# A nanobody against a Hyphomicrobiales thioesterase domain-containing protein

Target sequence: MGIVHGGWLLTFADYCLFVTARTASDPDEIVTISMNSEFVGMTFPSQRVEAKAEIVRAGRSLIFVRGLVSGLKGPILNFSGVAKVVPNKKISP

Starting nanobody (VHH): QVQLVESGGGLVQAEGSLRLSCLVSGDISDWYNAGWYRQAPGKQREFVARIRDDDSPEYADSVRGRFTISKDNSKKTLYLQMGSLQPEDTAVYYCRLTGDGVYWGQGTQVTVSS

A model of the two together, with the target as the first chain:
């Protein structure tokens, strides 16, 4: 029984942050400015993990997201981040 | 709990007009990032128009010049005035608000016949 590499979990969280922020930014694009995370539990090979993420605030320029990756034994990775809205050039007055 | 209810959809002939309304209810502190999206059969939902908290409107290329978005803060209502309608505008139209979350209405059907 081994421990899942932490980098994979960070990549998963980053993807979840991006997808969640895109739900608010559409049709604008976004770029991730920052992500903070804390490893709060362990996970194992072949264990399914889930991420739940939510919009904390979606403003004109910045979208704030928080989330949690969890597995069978509880929380694994706590994360939060900020995306910057990049205006869509094909949208105008 | 924020709720959005669209109305004003229906059947209209090409070149006709419709006005959609979206009534916002619930505990919202202010109006910002409000918009309209649409989904035609077999297609992905796409952006139509939005109006920001400074009342600046923005439109997708396909509707600019034909549609006008507006809002009435006192009535908590978002509007979409649709003119010069074409069969390609046939879709379910949804209103959306963003803020401390993303909120969608149930949608209203617009059908444009030739």
């Amino acid at each position: 029984m081994g421990i899942v590499h932490g980098g994979w979990l960070l990549t998963f969280a980053d993807y979840c942050l991006f997808v969640t922020a895109r739900t608010a930014s559409d049709p604008d694009e976004i770029v991730t400015i920052s992500m903070n995370s804390e490893f709060v539990g362990m996970t194992f090979p072949s264990q399914r993990v889930e991420a739940k993420a939510e919009i904390v605030r979606a403003g004109r320029s910045l979208i704030f997201v928080r989330g949690l990756v969890s597995g069978l034994k509880g929380p694994i990775l706590n994360f939060s981040g900020v995306a910057k809205v990049v205006p869509n050039k094909k949208i105008s007055p | 709990q924020v709720q959005l209810v669209e109305s004003g959809g229906g059947l209209v002939q090409a070149e006709g007009s419709l006005r959609l309304s979206c009534l916002v209810s619930g505990d919202i502190s202010d109006w910002y990032n409000a918009g309209w999206y649409r989904q035609a059969p077999g297609k992905q939902r796409e952006f139509v128009a939005r109006i920001r908290d400074d009342d600046s409107p923005e439109y997708a290329d396909s509707v600019r010049g034909r549609f006008t978005i507006s809002k009435d803060n006192s009535k908590k209502t978002l509007y979409l005035q649709m003119g010069s309608l074409q069969p390609e505008d046939t879709a379910v139209y949804y209103c959306r608000l963003t803020g401390d979350g993303v909120y969608w209405g149930q949608g209203t059907q617009v059908t444009v016949s030739s």

The site on the target comprises helical Thr23 to Ser25, the loop Asp26 to Asp28, the strand Glu54 to Ala58, the adjoining Gly59 and Arg60, and the C-terminal loop Lys89 to Pro93. Numbering is sequential along each chain rather than following an antibody scheme.

All structures and binding outcomes here are computational estimates, and none has been measured. Each candidate carries mutations in the binder and is compared with the reference, the best design up to that point.

## CDR1, CDR3 and the target strand

The first candidate changes tyrosine 32 to arginine and glycine 99 to tyrosine. Tyr32 hydrogen-bonds to and lies against target Arg57, while Gly99 makes a backbone hydrogen bond with target Ala58. Predicted affinity comes out behind the reference, and no reliable pose emerges. Arginine may be repelled by target Arg57, or tyrosine may crowd the strand.

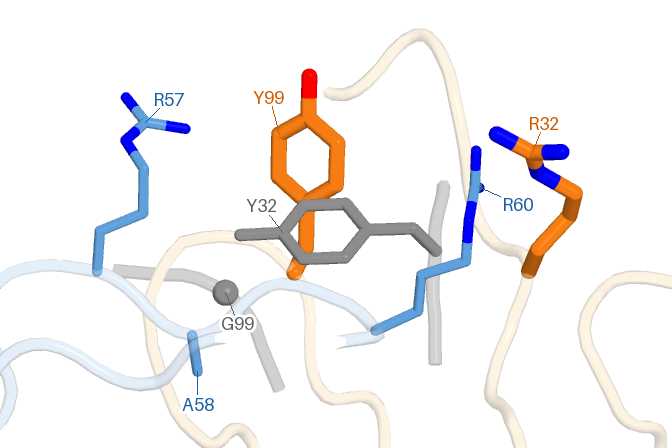
Tyrosine 32 to arginine and glycine 99 to tyrosine near target Arg57, Ala58 and Arg60, with old side chains gray, new ones orange and target residues blue. Throughout, dashed lines are the polar contacts of just the one model drawn; only those that persist from model to model count as bonds in the text.

Aspartate 100, which only grazes target Ile55 and Val56, is changed to serine. Predicted binding stays about level, and the reference is unchanged. Serine is equally peripheral, so the charge seems to matter little in this pose.

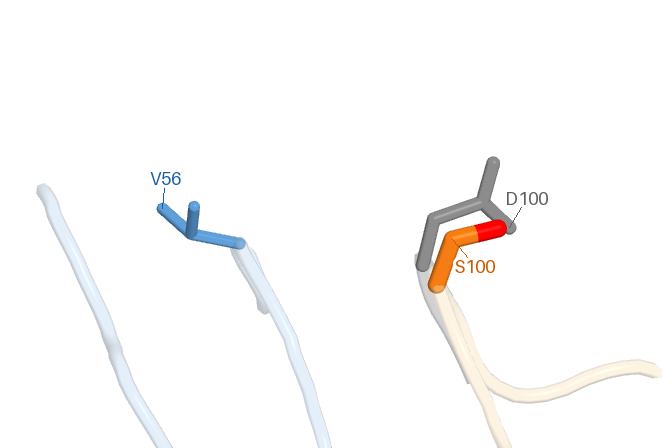
Aspartate 100 to serine near target Val56.

Tyrosine 32 to phenylalanine is paired with aspartate 53 to serine. Tyr32 engages target Arg57, and Asp53 forms a salt bridge with target Arg60. The pair is predicted to strengthen the interaction, and this candidate becomes the reference. The pose shifts, placing Phe32 against target Gly59 and Arg60, with Ser53 also against Arg60. Binder Asp30 now bridges to Arg60, and binder Asn33 hydrogen-bonds to the target backbone at Ala24 and Asp26. Binder Arg52 loses its salt bridge to target Asp28 but also escapes the like charge of Arg60. The gain may reflect this whole rearrangement and cannot be assigned to either mutation.

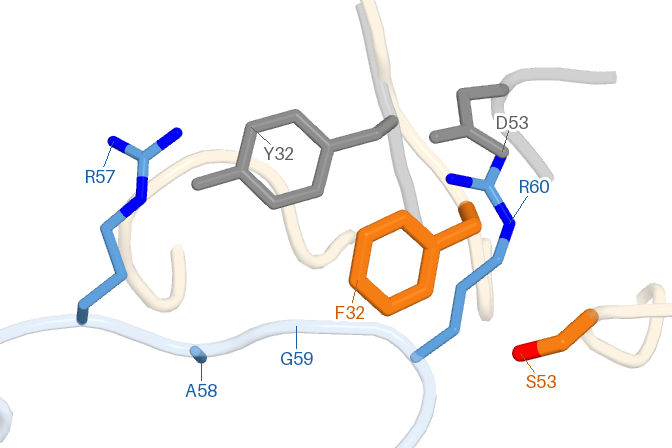
Tyrosine 32 to phenylalanine and aspartate 53 to serine beside target Arg57 to Arg60.

## Charged contacts and the helix end

The next candidate changes aspartate 30 to glutamate, arginine 50 to lysine and serine 56 to alanine. Asp30 pairs with target Arg60, Arg50 rests on target Pro27 and pairs with Asp28, and Ser56 touches target Lys90. This variant is predicted to be a much weaker binder than the reference, with no dependable pose. Charges are conserved, so the reach and geometry of the salt bridges may matter.

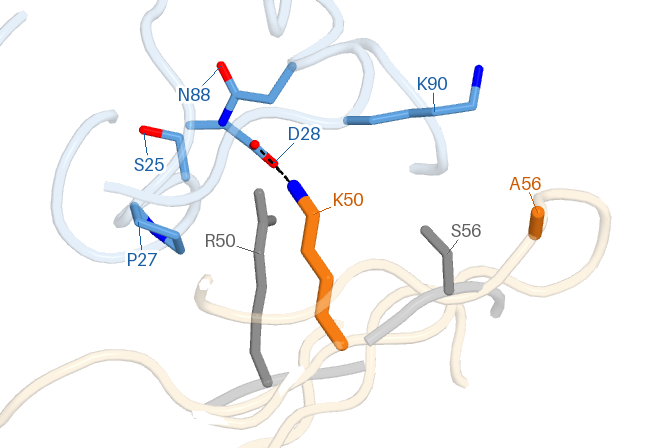
Arginine 50 to lysine and serine 56 to alanine near target Pro27, Asp28 and Lys90.

Aspartate 30 to tryptophan and arginine 52 to tyrosine replace the salt bridge partner of target Arg60 and a residue lying against target Lys90. Together they lower predicted affinity sharply, and the model cannot place the binder with confidence. The lost charge pair or the added aromatic bulk could be responsible.

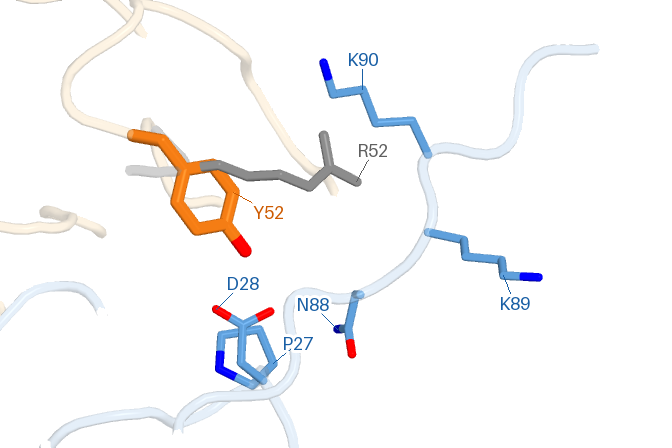
Arginine 52 to tyrosine, overlaid on the reference pose, near target Asp28 and Lys90.

Serine 56 to glycine, arginine 96 to asparagine and valine 102 to proline are tested together. Ser56 touches target Lys90, Arg96 hydrogen-bonds to the target backbone at Ala24 and Asp26, and Val102 sits against target Thr23 and Ala24. Computed affinity falls far behind the reference, and the pose is uncertain. Asparagine is probably too short to replace arginine at the helix end, while glycine and proline may disturb their loops.

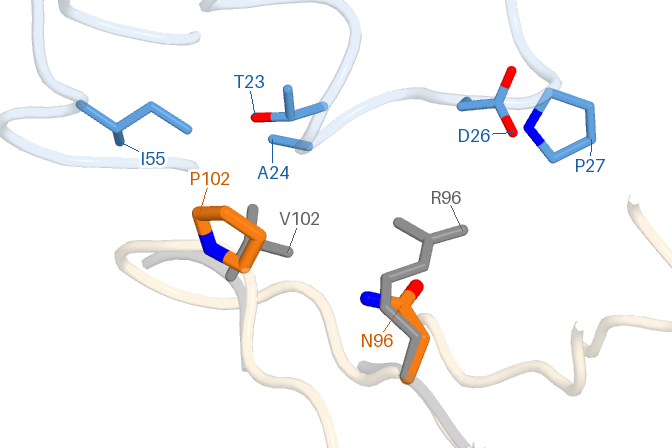
Valine 102 to proline and arginine 96 to asparagine, overlaid on the reference pose, near target Thr23, Ala24 and Asp26.

## CDR2 and CDR3 around the target strand and Arg60

Another candidate combines arginine 52 to phenylalanine, threonine 98 to valine and aspartate 100 to serine. Arg52 lies against target Lys90. Thr98 hydrogen-bonds to the backbone of target Ala24 and touches Ala58, with which Asp100 makes a backbone hydrogen bond. Predicted binding rises, and all three mutations enter the reference.

The pose shifts again. Phe52 lies against target Arg60, Val98 contacts target Ala24, and Ser100 forms a backbone hydrogen bond with target Ile55. Binder Phe32 moves onto target Ile55, Val56 and Arg57, and binder Asp30 gives up its salt bridge. Better nonpolar packing is a plausible explanation. Ser100 alone was neutral in an earlier pose, which leaves its share here unknown.

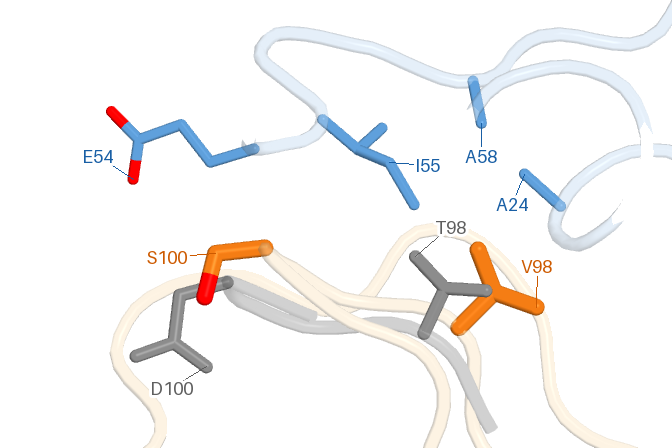
Threonine 98 to valine and aspartate 100 to serine near target Ala24, Ile55 and Ala58, with the previous binder overlaid on the new pose.

Phenylalanine 52 to arginine restores the original residue at the contact with target Arg60, while glycine 101 to proline alters a position that brushes target Ile55. The pair is expected to weaken the interaction greatly and yields no trustworthy pose. In this arrangement Arg52 would probably face a like charge, and proline may distort CDR3.

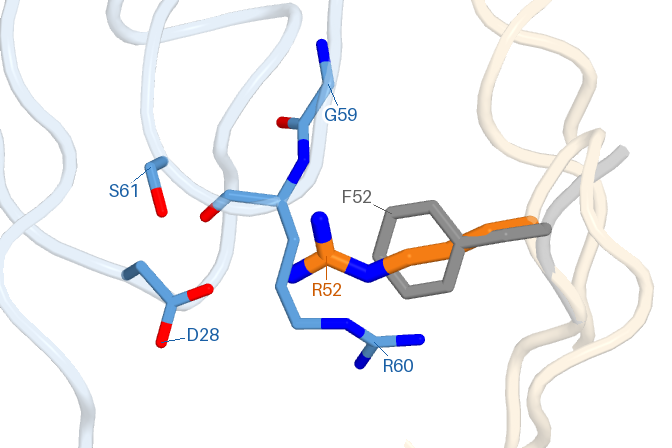
Phenylalanine 52 to arginine, overlaid on the reference pose, near target Asp28 and Arg60.

Phenylalanine 52 to isoleucine accompanies arginine 96 to asparagine and valine 102 to threonine. Phe52 contacts target Arg60, Arg96 bonds to the target backbone at Thr23 and Asp26, and Val102 touches target Thr23. The variant is modelled as a far weaker binder, without a settled pose. Asn96 is again a suspect, though losing the aromatic ring or adding polarity at 102 may contribute.

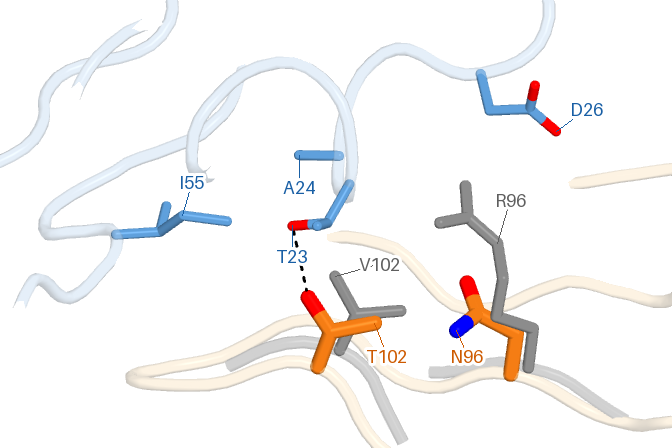
Valine 102 to threonine and arginine 96 to asparagine near target Thr23, Ala24 and Asp26.

Arginine 50 is changed to serine and proline 57 to methionine. Arg50 bonds to the target backbone at Ser25 and Asp26 and bridges to Asp28, whereas Pro57 scarcely reaches target Pro93. These mutations lower predicted affinity substantially and leave the pose unresolved. Serine lacks the length and charge for those contacts, making it the likelier cause.

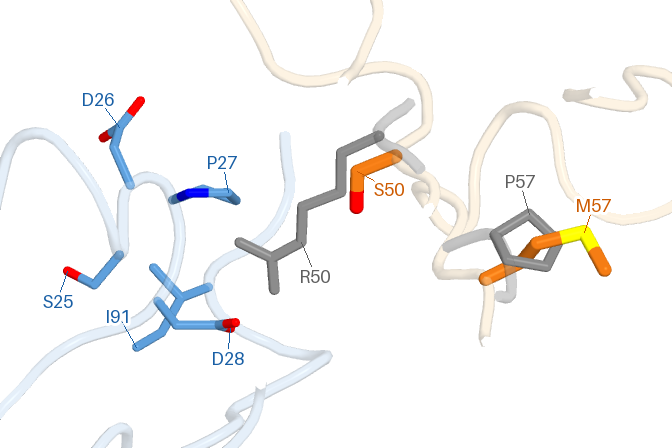
Arginine 50 to serine and proline 57 to methionine near target Ser25 to Asp28 and Ile91.

Serine 56 to arginine and valine 98 to isoleucine alter a marginal contact with target Arg60 and the packing on target Ala24. Predicted affinity comes out far behind the reference. Arg56 presses against the like charge of Arg60, Ile98 still contacts Ala24, and binder Tyr37 loses its hold on target Asp26. Repulsion is a likely cause, although the larger isoleucine may also displace the binder.

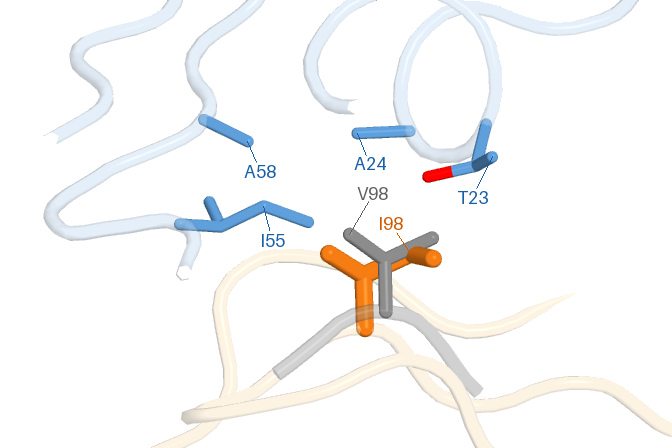
Valine 98 to isoleucine near target Thr23, Ala24, Ile55 and Ala58.

## CDR3 and the helix end

Glycine 99, at the fringe of target Ile55, is changed to serine. Computed binding rises, and Ser99 joins the reference. Serine itself hardly contacts the target, but binder Arg96 gains a hydrogen bond to the backbone of target Ala24. The effect appears indirect, perhaps through a less flexible CDR3.

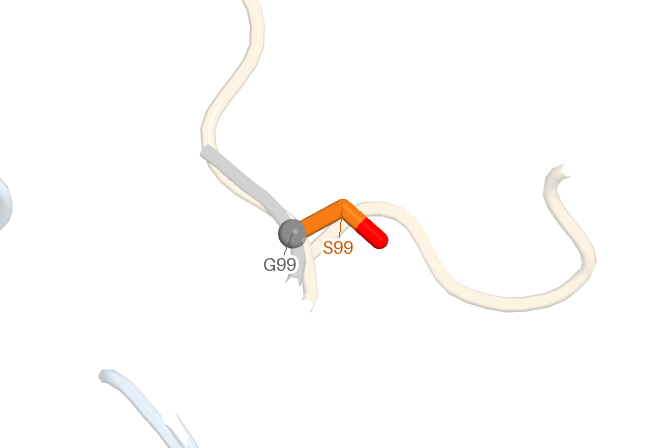
Glycine 99 to serine, with no target residue close enough to be drawn.

The following candidate changes aspartate 54 to asparagine, arginine 96 to aspartate and valine 98 to asparagine. Asp54 bridges to target Arg60, Arg96 bonds to the target backbone at Thr23, Ala24 and Asp26, and Val98 rests on Ala24. The combination is predicted to weaken the interaction severely, and no credible pose results. Each mutation could remove a contact, and aspartate is poorly suited to the backbone carbonyls at a helix end.

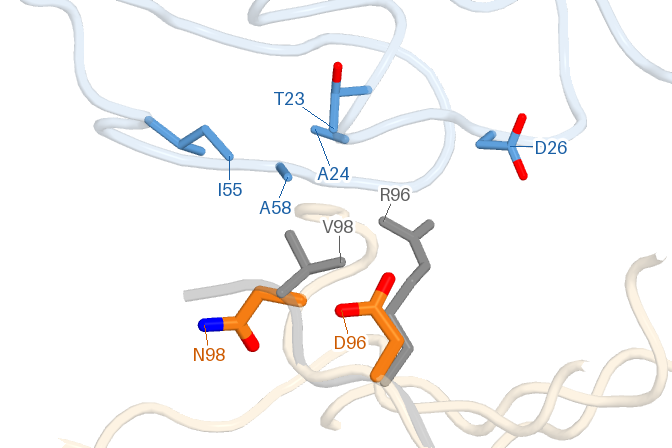
Valine 98 to asparagine and arginine 96 to aspartate, overlaid on the reference pose, near target Thr23, Ala24 and Asp26.

## The target strand and C-terminal loop

Phenylalanine 32 to tyrosine is paired with glutamate 58 to asparagine. Phe32 covers target Ile55 to Ala58, while Glu58 bridges to target Arg60 and touches Ile91 and Ser92. The variant is predicted to be a weaker binder than the reference. Tyr32 adds a hydrogen bond to the backbone of target Val56, but Asn58 retains only the Ile91 contact, and binder Arg96 loses its bonds to target Ala24 and Asp26. These losses apparently outweigh the new bond.

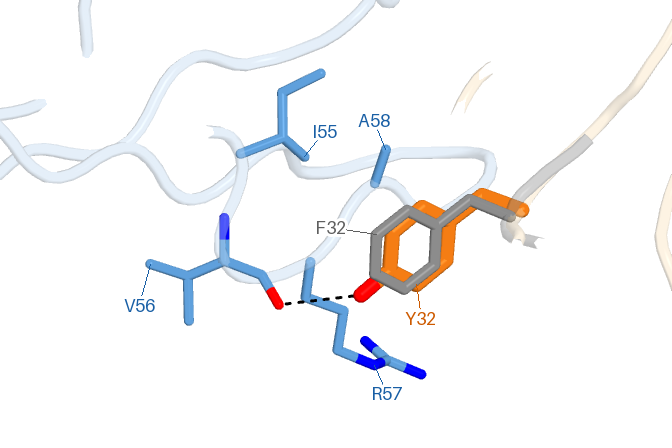
Phenylalanine 32 to tyrosine against target Ile55 to Ala58.

Phenylalanine 32 to tyrosine and glutamate 58 to asparagine are then combined with serine 56 to threonine. Ser56 hydrogen-bonds to target Arg60 in the reference. The set lowers predicted affinity. Thr56 keeps that bond and the other contact changes recur, which points to the shared pair of mutations.

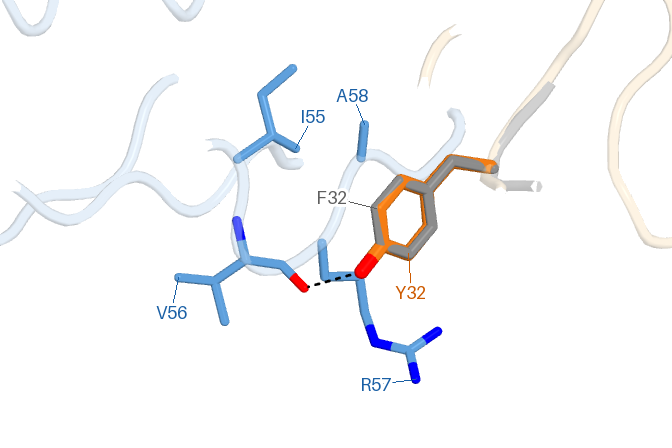
Phenylalanine 32 to tyrosine in the Thr56 candidate, beside target Ile55 to Ala58.

Serine 56 to tryptophan, proline 57 to valine and arginine 96 to tyrosine are made together. Ser56 bonds to target Arg60, Pro57 skims target Pro93, and Arg96 holds the target backbone at Thr23, Ala24 and Asp26. Modelled affinity comes out behind the reference. Trp56 lies against Arg60 and Pro93, Val57 remains marginal, and Tyr96 makes no stable contact. Binder Glu58 also approaches the like charge of target Asp28. The added packing probably fails to offset the lost hydrogen bonds.

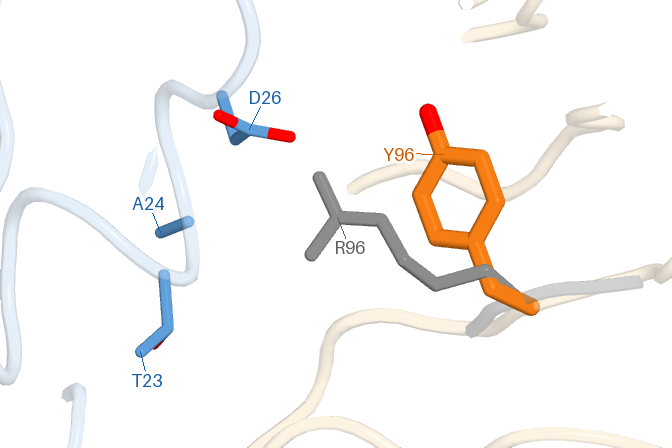
Arginine 96 to tyrosine near target Thr23, Ala24 and Asp26.

## The complete interface

The best design is the Ser99 reference, which carries Phe32, Phe52, Ser53, Val98, Ser99 and Ser100. It has a confidently modelled interface and is predicted to bind far better than the starting nanobody.

Final sequence: QVQLVESGGGLVQAEGSLRLSCLVSGDISDWFNAGWYRQAPGKQREFVARIFSDDSPEYADSVRGRFTISKDNSKKTLYLQMGSLQPEDTAVYYCRLVSSGVYWGQGTQVTVSS

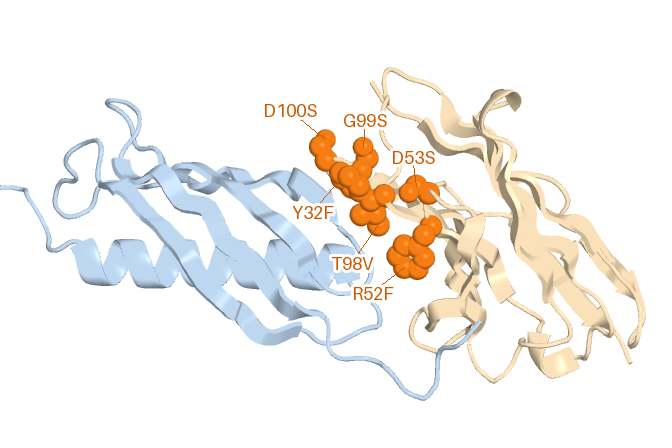
The final complex, with the target pale blue, the binder pale orange and side chains that differ from the start shown as orange spheres.

At the target's helix end and following loop, the predictions favor long, positively charged hydrogen-bond donors. Binder Arg96 engages the backbone of Thr23, Ala24 and Asp26, and binder Arg50 engages Ser25 and Asp28. Every candidate replacing either arginine fares worse, though always alongside other mutations. Binder Tyr37 adds hydrogen bonds to target Asp26, and valines at 98 and 102 supply compact nonpolar contacts with target Ala24 and Thr23.

Along the target strand, the favored arrangement is binder Phe32 over Ile55 to Ala58, with a backbone bond from Ser100 and a small serine at 99. Target Arg60 is best served by aromatic, acidic and hydroxyl partners, here Phe52, Asp54, Glu58 and Ser56. Binder Phe47, Tyr59, Asp61 and Arg64 secure the target's C-terminal loop through packing and hydrogen bonds.

The predictions argue against placing positive charge beside target Arg60, removing the acids at binder positions 54 and 58, or introducing proline at 101 or 102. These cautions are inferred from candidates with several mutations each.